The target is the antitoxin Xre/MbcA/ParS-like toxin-binding domain-containing protein from Terriglobia, possibly one domain of it, and the binder is a nanobody.

Target sequence: MATTPSNREFETIPPGRFITLSVRAGEVFANHQKALGWLQTPNPSLSGRTPLEATATEEGFQEADEVLTRIEFGVLG

Starting nanobody sequence: QVQLQESGGGLVQAGGSLRLSCAASGSITSLDVLGWYRQAPGKQRELVAHSFIYGITNYADSVKGRFTISRDNAKNTVYLQMNSLKPEDTAVYYCNAQKYTSPYNETQYWGQGTQVTVSS

Predicted starting complex, target first:
């Protein structure tokens, strides 16, 4: 824990967005190995970041989540 | 409510190995992040290892290749296998678990810690 101030800054990607995206990827790909592969692969739609790296910001998380939606829609459509 | 209890700490010579265990009072499959942290006297608590879903793990650079985090869901236990121990690894080791209800809300659980002392 940091001393003062007590908020977490500059340290790590907050796990909440990271976990949320990861669970969604598992649902979309219906295959844990494929989901893991996607999560760790640099993606042009994310300016070359991996989906996991994108979760460092709210905007990046939303962009990555939208990529999953497009993949899901393509499978359905 | 999850309670975490570490065990397996002790005194070990440099180059040796030790396995820490963290027993959970509830199912660890309901937890999103399991991890180990450590704190040496007078220093900040630092991440040692995280275990996430799908086998995703993350390690501090200082322990990569030497330490391995793992889980046994049937025993509700998380482990830290520590090999090639160095005096610099001397610290109190804390088990940590996190549960997320949204990307922005979490509950964290901490154990009371177990001492690891590595002698030269």
């Amino acid at each position: 824990m940091a001393t003062t101030p007590s908020n977490r800054e500059f340290e790590t990607i907050p796990p909440g967005r990271f976990i949320t995206l990861s669970v969604r990827a598992g649902e979309v790909f219906a295959n844990h190995q494929k989901a893991l592969g996607w999560l760790q692969t640099p993606n042009p739609s994310l300016s070359g970041r991996t989906p996991l790296e994108a979760t460092a910001t709210e905007e990046g998380f939303q962009e990555a989540d939208e990529v999953l939606t497009r993949i899901e829609f393509g499978v359905l459509g | 409510q999850v309670q975490l209890q570490e065990s397996g700490g002790g005194l070990v010579q440099a180059g040796g190995s030790l396995r820490l265990s963290c027993a959970a009072s509830g199912s660890i499959t309901s937890l999103d992040v399991l991890g180990w942290y450590r704190q040496a006297p007078g220093k900040q608590r630092e991440l040692v290892a995280h275990s996430f879903i799908y086998g995703i793990t993350n390690y501090a650079d200082s322990v990569k290749g030497r330490f391995t985090i793992s889980r046994d869901n049937a025993k509700n236990t998380v482990y830290l296998q520590m090999n090639s121990l160095k005096p610099e690894d001397t610290a109190v080791y804390y088990c940590n678990a996190q549960k997320y209800t949204s990307p922005y809300n979490e509950t964290q659980y901490w154990g009371q810690g177990t001492q690891v002392t590595v002698s030269s």

Every effect on binding described here is a computed judgement, drawn from how a structure prediction model rates the interface; the structures are computed too, and nothing is measured. Residues are numbered sequentially along each chain as shown. Each round is compared with the current lead, which at first is the starting nanobody.

Round 1 makes one replacement in the binder's CDR2. For the p.Tyr54Ser variant, indicate the direction of any change in predicted binding to the target.

Result: Downward: predicted binding deteriorates, and the current lead stays as it is. In the lead, the side chain of Tyr54 hydrogen-bonds to the backbone of target Ser22 and Gly26 and lies against Ser22, His32 and Leu39. With Ser54 the model finds no placement it trusts, so no new contacts can be read. A likely reason is size: serine is too small to replace the contact surface of tyrosine's ring.

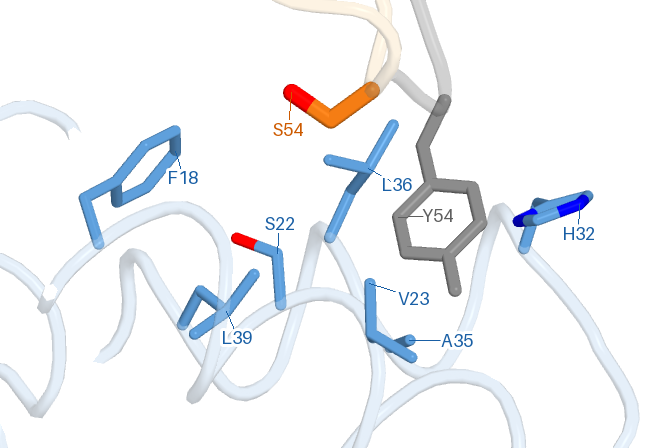
Close-up of p.Tyr54Ser, with the old side chain in gray, the new one in orange and target residues, including Ser22, His32 and Leu39, in blue. Dashes in these pictures mark polar contacts in a single prediction; the text goes by what most predictions agree on, which may be fewer bonds.

Round 2 returns to the same binder position with an acidic side chain. Does p.Tyr54Asp tend to improve or spoil predicted binding to the target?

Result: It tends to spoil it, by the model's estimate, and the current lead is kept. The contacts at stake are again the hydrogen bonds to the backbone of Ser22 and Gly26 and the packing against Ser22, His32 and Leu39. The model cannot settle Asp54 reliably at the interface. Presumably aspartate fails because it offers a negative charge where an aromatic ring had been resting partly on hydrophobic surface.

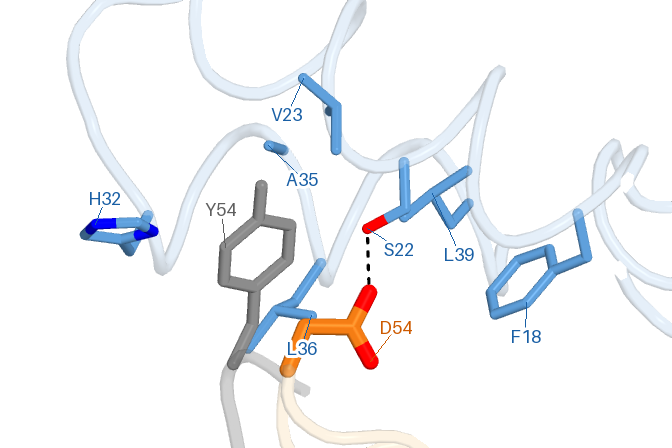
Close-up of p.Tyr54Asp, with target residues including Ser22, His32 and Leu39.

Round 3 pairs a replacement in CDR1 with one in CDR2. Characterise the effect of p.Asp32Lys/p.Phe52Ile on predicted binding to the target.

Result: Unfavourable: predicted binding suffers, and neither replacement is carried forward. In the lead, binder Asp32 rests on target Ile19, while binder Phe52 covers both Phe18 and Ile19. The variant's position on the target is too uncertain to show what Lys32 and Ile52 do. Isoleucine is hydrophobic but lacks an aromatic ring, which may matter beside Phe18; still, the two replacements arrive together and the blame cannot be divided.

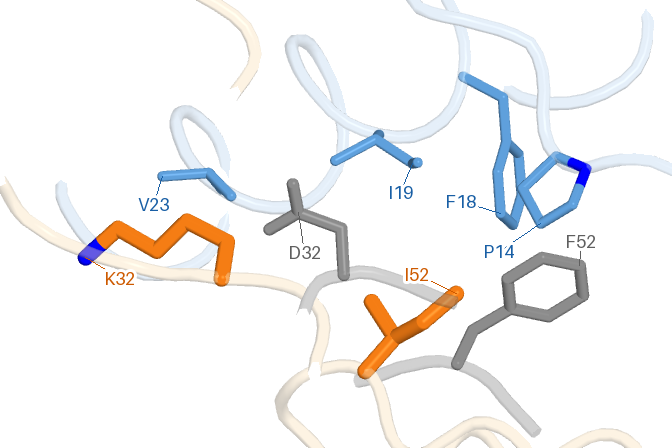
Close-up of p.Phe52Ile and p.Asp32Lys, with target residues Pro14, Phe18, Ile19 and Val23.

Round 4 trims one CDR2 side chain by a single carbon. For the p.Ile56Val variant, indicate the direction of any change in predicted binding to the target.

Result: Upward: predicted binding improves, and Val56 becomes part of the current lead. Ile56 touches target Phe18 and Leu36; Val56 keeps Phe18 and gives up Leu36. The whole pose shifts, however, and binder residues Phe52 and Asn58 both gain contact with target Ile13. Perhaps the smaller side chain lets the loop settle in a way that suits its neighbours better, so that one lost contact is repaid elsewhere.

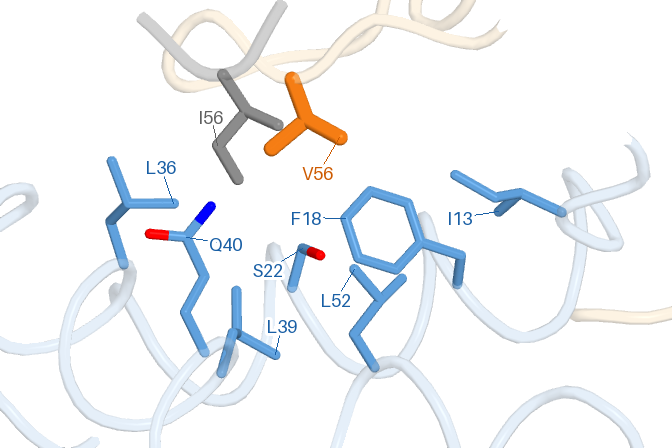
Close-up of p.Ile56Val, with target residues including Ile13, Phe18 and Leu36.

Round 5 changes one residue at the end of CDR2 and one in CDR3. Does p.Tyr59Arg/p.Ser102Asp tend to improve or spoil predicted binding to the target?

Result: It tends to spoil it, according to the prediction, and the current lead is unchanged. Tyr59 only grazes target Glu11, whereas Arg59 forms a salt bridge with target Glu9. At position 102, serine and aspartate alike make only marginal contact with Thr20. The contacts do not explain the decline. A new salt bridge in a model is evidently no guarantee of a better predicted interface.

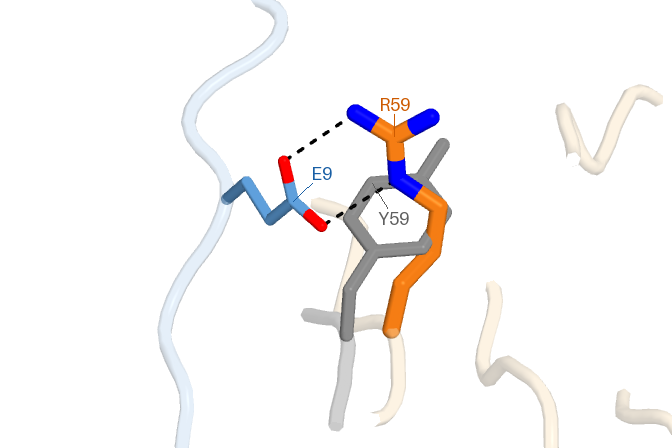
Close-up of p.Tyr59Arg, with target residue Glu9.

Round 6 removes a single hydroxyl group from CDR3. Characterise the effect of p.Tyr100Phe on predicted binding to the target.

Result: Neutral: predicted binding is essentially unaltered, and the current lead keeps Tyr100. Tyrosine and phenylalanine both lie against target Pro15 and Gly16. The likely reading is that the aromatic ring does the work here and the hydroxyl adds little.

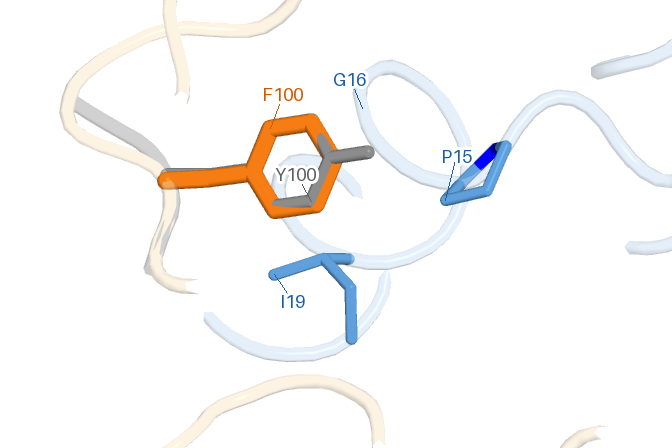
Close-up of p.Tyr100Phe, with target residues Pro15, Gly16 and Ile19.

Round 7 makes replacements in CDR1 and CDR3 at once. For the p.Asp32Gln/p.Tyr100Asn variant, indicate the direction of any change in predicted binding to the target.

Result: Downward, and by a large margin: predicted binding deteriorates, so the current lead stands. Asp32 had been resting on target Ile19, and Tyr100 on Pro15 and Gly16. Neither new side chain can be placed with any certainty. Asparagine has no ring to lay against Pro15 and Gly16, which may account for part of the drop, but Asp32Gln was never separated from it.

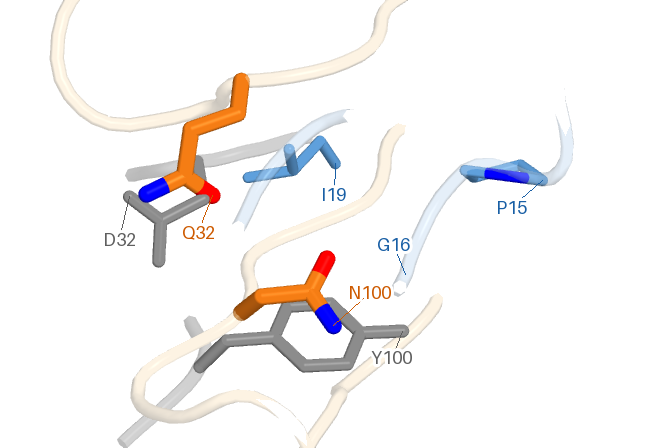
Close-up of p.Tyr100Asn and p.Asp32Gln, with target residues Pro15, Gly16 and Ile19.

Round 8 alters CDR2 and CDR3 together. Does p.Phe52Ile/p.Pro103Asp tend to improve or spoil predicted binding to the target?

Result: It tends to spoil it badly in the model's ranking, and the current lead is retained. Since the pose shift, Phe52 reaches target Ile13, Pro15, Phe18 and Ile19, while Pro103 sits against Arg17, Thr20 and Phe61. The variant has no dependable pose. Both replacements plausibly cost hydrophobic contact, one by losing a ring and the other by introducing a charge, but their shares remain unknown.

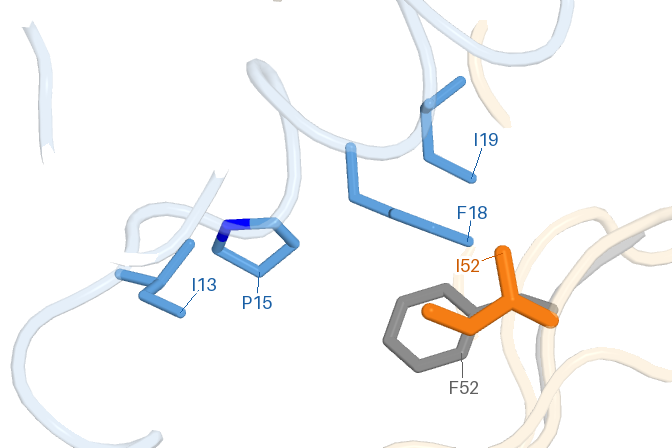
Close-up of p.Phe52Ile, with target residues Ile13, Pro15, Phe18 and Ile19.

Round 9 puts tryptophan at two binder positions, one in CDR2 and one in CDR3. Characterise the effect of p.Phe52Trp/p.Tyr104Trp on predicted binding to the target.

Result: Strongly unfavourable: predicted binding suffers, and the current lead does not change. Phe52 had covered Ile13, Pro15, Phe18 and Ile19; Tyr104 had both hydrogen-bonded to and packed against target Glu58. The model gives no trustworthy account of the two tryptophans. Their bulk may simply be too great for the space, though which one does more harm is not shown.

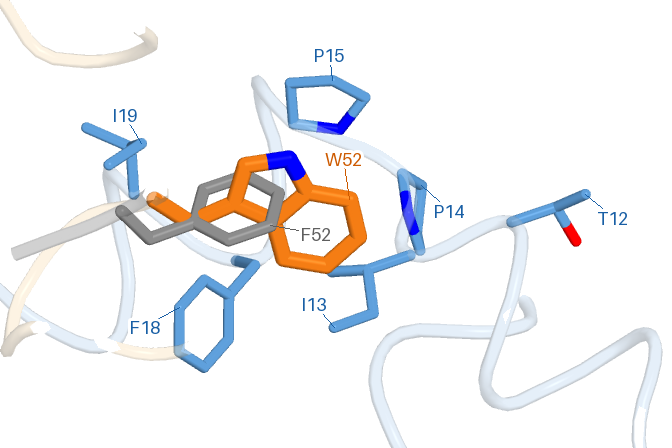
Close-up of p.Phe52Trp, the variant laid onto the earlier design's pose, with target residues including Ile13, Pro15, Phe18 and Ile19.

Round 10 replaces one residue in CDR1 and one in CDR3. For the p.Asp32Tyr/p.Ser102Gln variant, indicate the direction of any change in predicted binding to the target.

Result: Downward, again by a large margin: predicted binding deteriorates, and both original residues stay in the current lead. Asp32 contacts target Ile19, and Ser102 has only a slight touch on Thr20. With no reliable pose for the variant, the contacts cannot explain so large a fall. Added bulk at both positions is one possible cause, and neither replacement can be singled out.

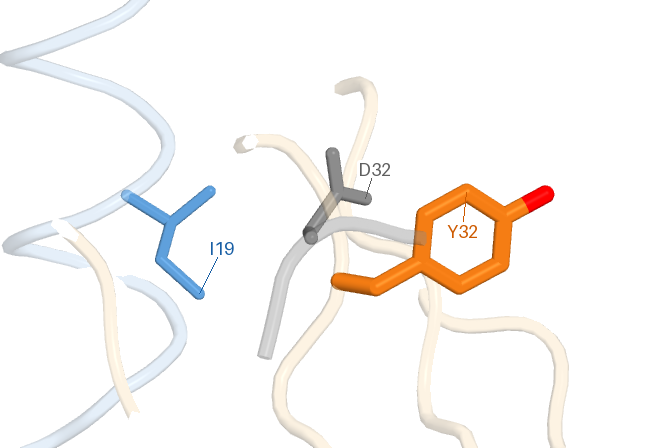
Close-up of p.Asp32Tyr, with target residue Ile19.

Round 11 combines a larger ring in CDR2 with a replacement in CDR3. Does p.Tyr54Trp/p.Pro103Val tend to improve or spoil predicted binding to the target?

Result: It tends to spoil it, the model suggests, and the current lead remains. Val103 keeps all of Pro103's contacts, with Arg17, Thr20 and Phe61. Trp54 still lies against Ser22, His32 and Leu36 and adds Gly26 and Ala35, but it loses Leu39 and the hydrogen bond to the backbone of Ser22. That missing hydrogen bond is a plausible cause, although Pro103Val is not cleared by this test.

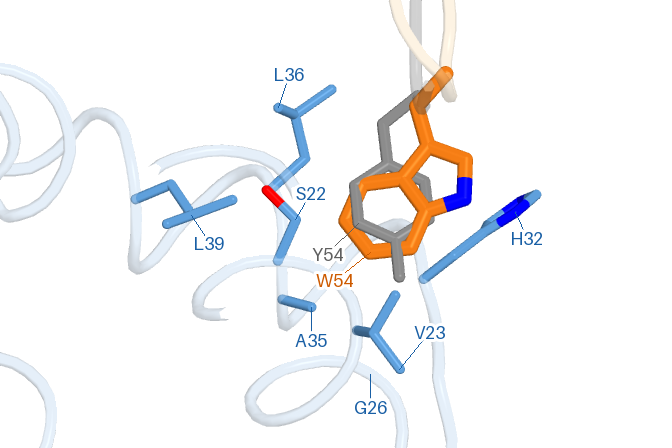
Close-up of p.Tyr54Trp, with target residues including Ser22, Gly26, His32, Leu36 and Leu39.

Round 12 places a basic residue in CDR1 and alters a CDR2 residue as well. Characterise the effect of p.Leu31Arg/p.Thr57Asn on predicted binding to the target.

Result: Favourable: predicted binding improves, and Arg31 and Asn57 join the current lead. Leu31 had no lasting contact with the target; Arg31 rests on Val23 and forms a salt bridge with Glu27. Residue 57 merely brushes Ile13 before and after. Elsewhere Tyr100 gains Ile19, while Asp32 and Phe52 lose it and Ile53 loses Ser22. Opposite charges meeting at Glu27 may well explain the gain, but the pair was tested only together.

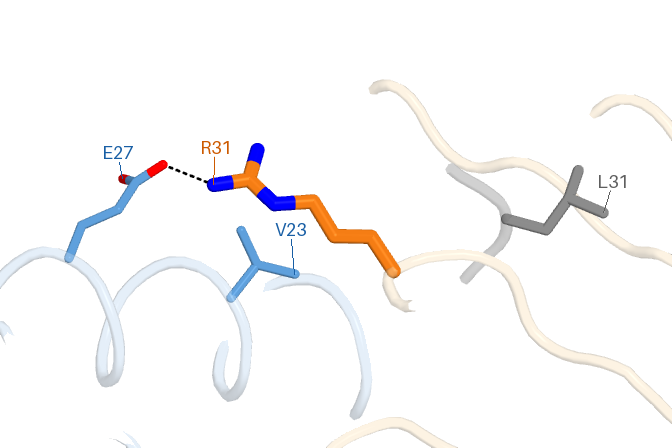
Close-up of p.Leu31Arg, the old binder laid onto the new pose, with target residues Val23 and Glu27.

Round 13 changes one residue in CDR2 and one in CDR3. For the p.Asn58Ser/p.Tyr100Trp variant, indicate the direction of any change in predicted binding to the target.

Result: Upward: predicted binding improves, and Ser58 and Trp100 enter the current lead. Ser58 keeps Asn58's contact with target Ile13. Trp100 stays against Pro15 and Gly16 but no longer meets Ile19. A broader aromatic surface over Pro15 and Gly16 could be the benefit, which would agree with phenylalanine being tolerated at position 100. The contribution of Asn58Ser is not isolated.

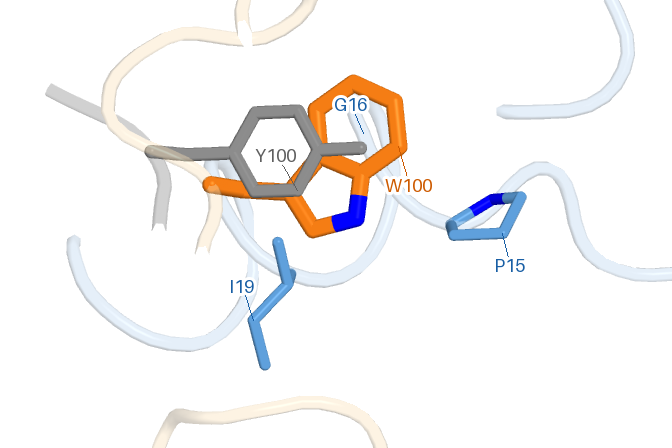
Close-up of p.Tyr100Trp, with target residues Pro15, Gly16 and Ile19.

Round 14 tests a long basic side chain in CDR3. Does p.Ser102Arg tend to improve or spoil predicted binding to the target?

Result: It tends to spoil it, on the model's reckoning, and Ser102 stays in the current lead. Serine makes faint contact with target Gly16 and Thr20; arginine keeps only a faint contact with Thr20. The probable trouble is a bulky, charged side chain that gains no partner in return.

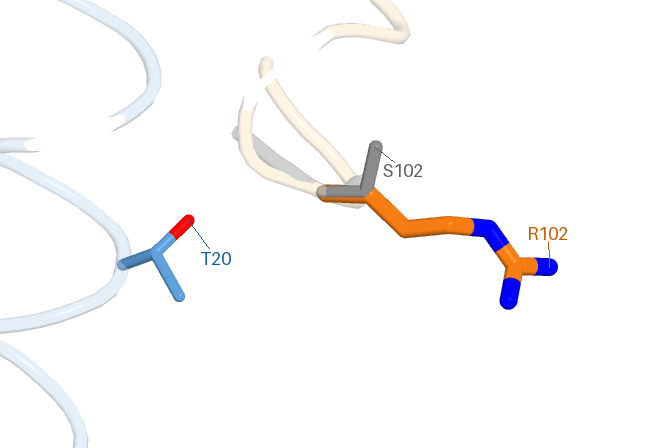
Close-up of p.Ser102Arg, with target residue Thr20.

Round 15 joins a small CDR2 residue to a large CDR3 one. Characterise the effect of p.Tyr54Ser/p.Pro103Phe on predicted binding to the target.

Result: Strongly unfavourable: predicted binding suffers, and the current lead is left alone. Tyr54 now hydrogen-bonds to the backbone of Ser22 and covers Ser22, His32, Ala35, Leu36 and Leu39; Pro103 touches Arg17, Thr20 and Phe61. The variant cannot be positioned with confidence. Losing tyrosine's ring probably contributes, since Tyr54Ser alone is also predicted to weaken binding, but the part played by Phe103 is unclear.

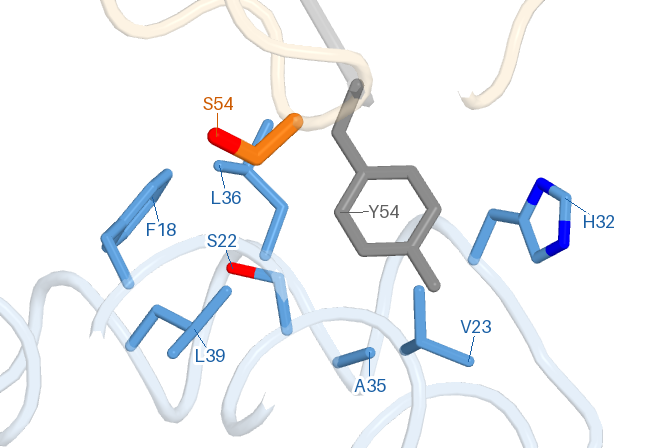
Close-up of p.Tyr54Ser, the variant laid onto the earlier design's pose, with target residues including Ser22, His32, Leu36 and Leu39.

Round 16 reverses a charge in CDR1 and replaces an aromatic residue in CDR2. For the p.Arg31Glu/p.Phe52Asn variant, indicate the direction of any change in predicted binding to the target.

Result: Downward, and steeply: predicted binding deteriorates, so Arg31 and Phe52 remain. In the current lead Arg31 lies against Val23, with the salt bridge to Glu27 no longer listed among its contacts, and Phe52 covers Ile13, Pro15 and Phe18. The new side chains have no credible placement. Small, polar asparagine is probably a poor match for that hydrophobic trio, but the charge reversal may matter as well.

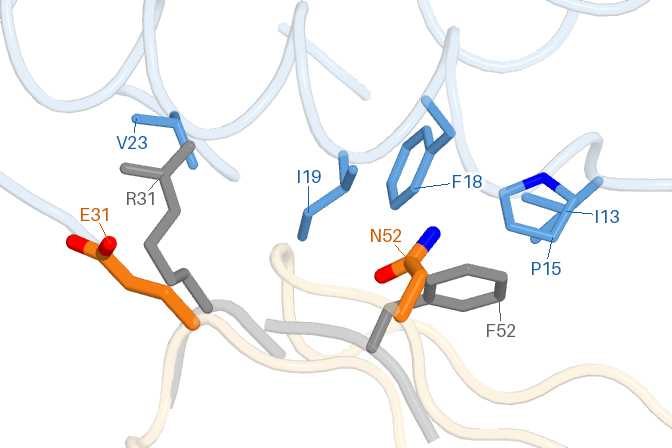
Close-up of p.Phe52Asn and p.Arg31Glu, the variant laid onto the earlier design's pose, with target residues Ile13, Pro15, Phe18, Ile19 and Val23.

Round 17 exchanges one aromatic ring for another in CDR2. Does p.Tyr54His tend to improve or spoil predicted binding to the target?

Result: It tends to spoil it severely, as modelled, and Tyr54 is kept in the current lead. His54 preserves the hydrogen bond to the backbone of Ser22 and the packing on Ser22, His32 and Ala35, and adds a hydrogen bond to His32. Binder Ile53 also gains Ser22. What disappears is contact with Leu36 and Leu39. Histidine's smaller, more polar ring may suit those leucines less, yet so large a drop is not fully explained by the contacts.

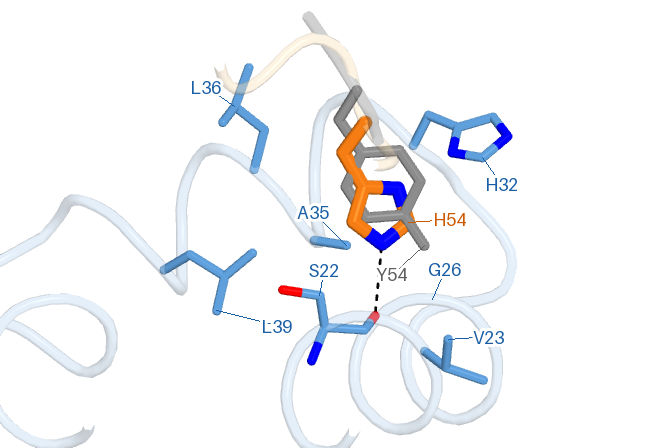
Close-up of p.Tyr54His, with target residues including Ser22, His32, Ala35, Leu36 and Leu39.

Round 18 restores leucine in CDR1 and adds a hydroxyl to the ring in CDR2. Characterise the effect of p.Arg31Leu/p.Phe52Tyr on predicted binding to the target.

Result: Strongly unfavourable: predicted binding suffers, and the current lead holds. Leu31 has no steady target contact, so Arg31's hold on Val23 is gone. Tyr52 keeps Phe18 but loses Ile13 and Pro15, and Ser58 loses Ile13 too. New contacts from Asp32 to Ile19 and from Ile53 to Ser22 and Val23 do not compensate. The added polar hydroxyl may disturb a mainly hydrophobic contact, but the two replacements are not separated.

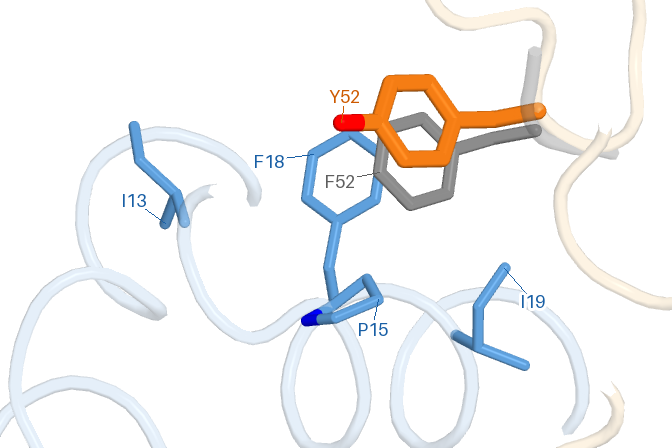
Close-up of p.Phe52Tyr, with target residues Ile13, Pro15, Phe18 and Ile19.

Round 19 replaces a residue at the start of CDR2 and one in CDR3. For the p.His50Phe/p.Ser102Arg variant, indicate the direction of any change in predicted binding to the target.

Result: Downward, by a large margin: predicted binding deteriorates, and the current lead is retained. His50 only skims target Pro15, and Ser102 has slight contact with Gly16 and Thr20. No firm pose emerges for the variant. Ser102Arg alone gives a smaller predicted loss against the same lead, which hints that Phe50 adds harm, perhaps through its greater hydrophobic bulk.

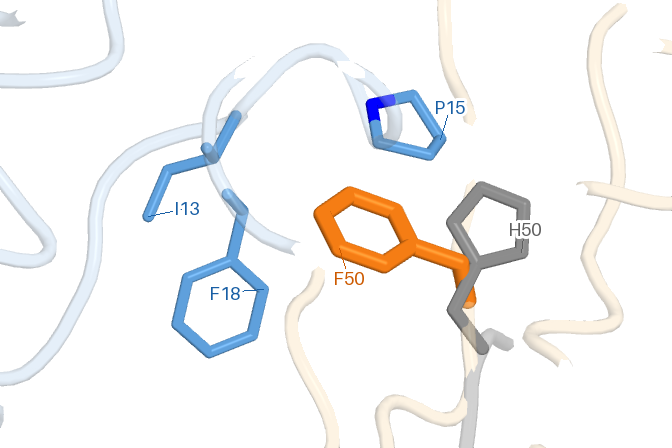
Close-up of p.His50Phe, with target residues Ile13, Pro15 and Phe18.

The best design overall is therefore the lead established in round 13, carrying Arg31, Val56, Asn57, Ser58 and Trp100. Its predicted binding ranks far above that of the starting nanobody.

Final nanobody sequence: QVQLQESGGGLVQAGGSLRLSCAASGSITSRDVLGWYRQAPGKQRELVAHSFIYGVNSYADSVKGRFTISRDNAKNTVYLQMNSLKPEDTAVYYCNAQKWTSPYNETQYWGQGTQVTVSS

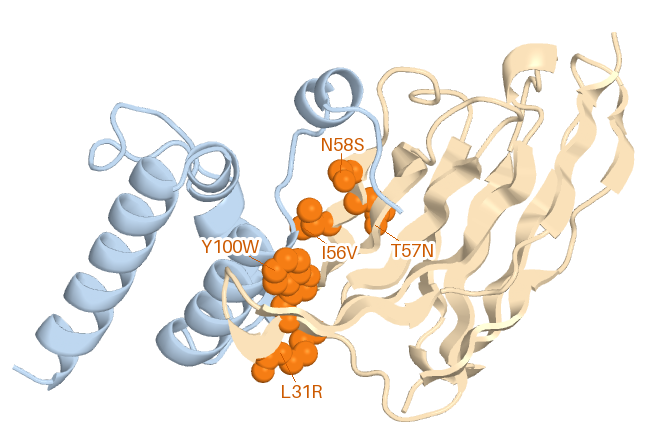
The whole final complex, with the target in pale blue, the binder in pale orange and the side chains that differ from the start as orange spheres.

What does this target want from a binder? The predictions favor a mostly hydrophobic and aromatic surface, with polar contacts at chosen points. Position 54 is the most clearly tested: tyrosine combines a hydrogen bond to the backbone of Ser22 with cover over His32, Leu36 and Leu39, and serine, aspartate and histidine each fall short alone. Histidine shows that keeping the hydrogen bond is not enough.

Position 52 appears to need phenylalanine against Ile13, Pro15 and Phe18; isoleucine, tryptophan, asparagine and tyrosine all accompany losses, though always beside another replacement. Position 100 favors an aromatic ring over Pro15 and Gly16, with tryptophan in the best design and asparagine best avoided, while valine at 56 suits Phe18. At 31, arginine beside Val23 and near Glu27 looks preferable to leucine or glutamate, with the same caution about paired changes. Ser58 keeps contact with Ile13.

Pro103, against Arg17, Thr20 and Phe61, and Tyr104, at Glu58, are sensibly kept, although neither is tested alone. The same goes for Asp32. Arginine at 102 is best avoided. More broadly, the predictions advise against small or charged residues in place of the central rings, and against trusting a new salt bridge or hydrogen bond by itself to improve the interface.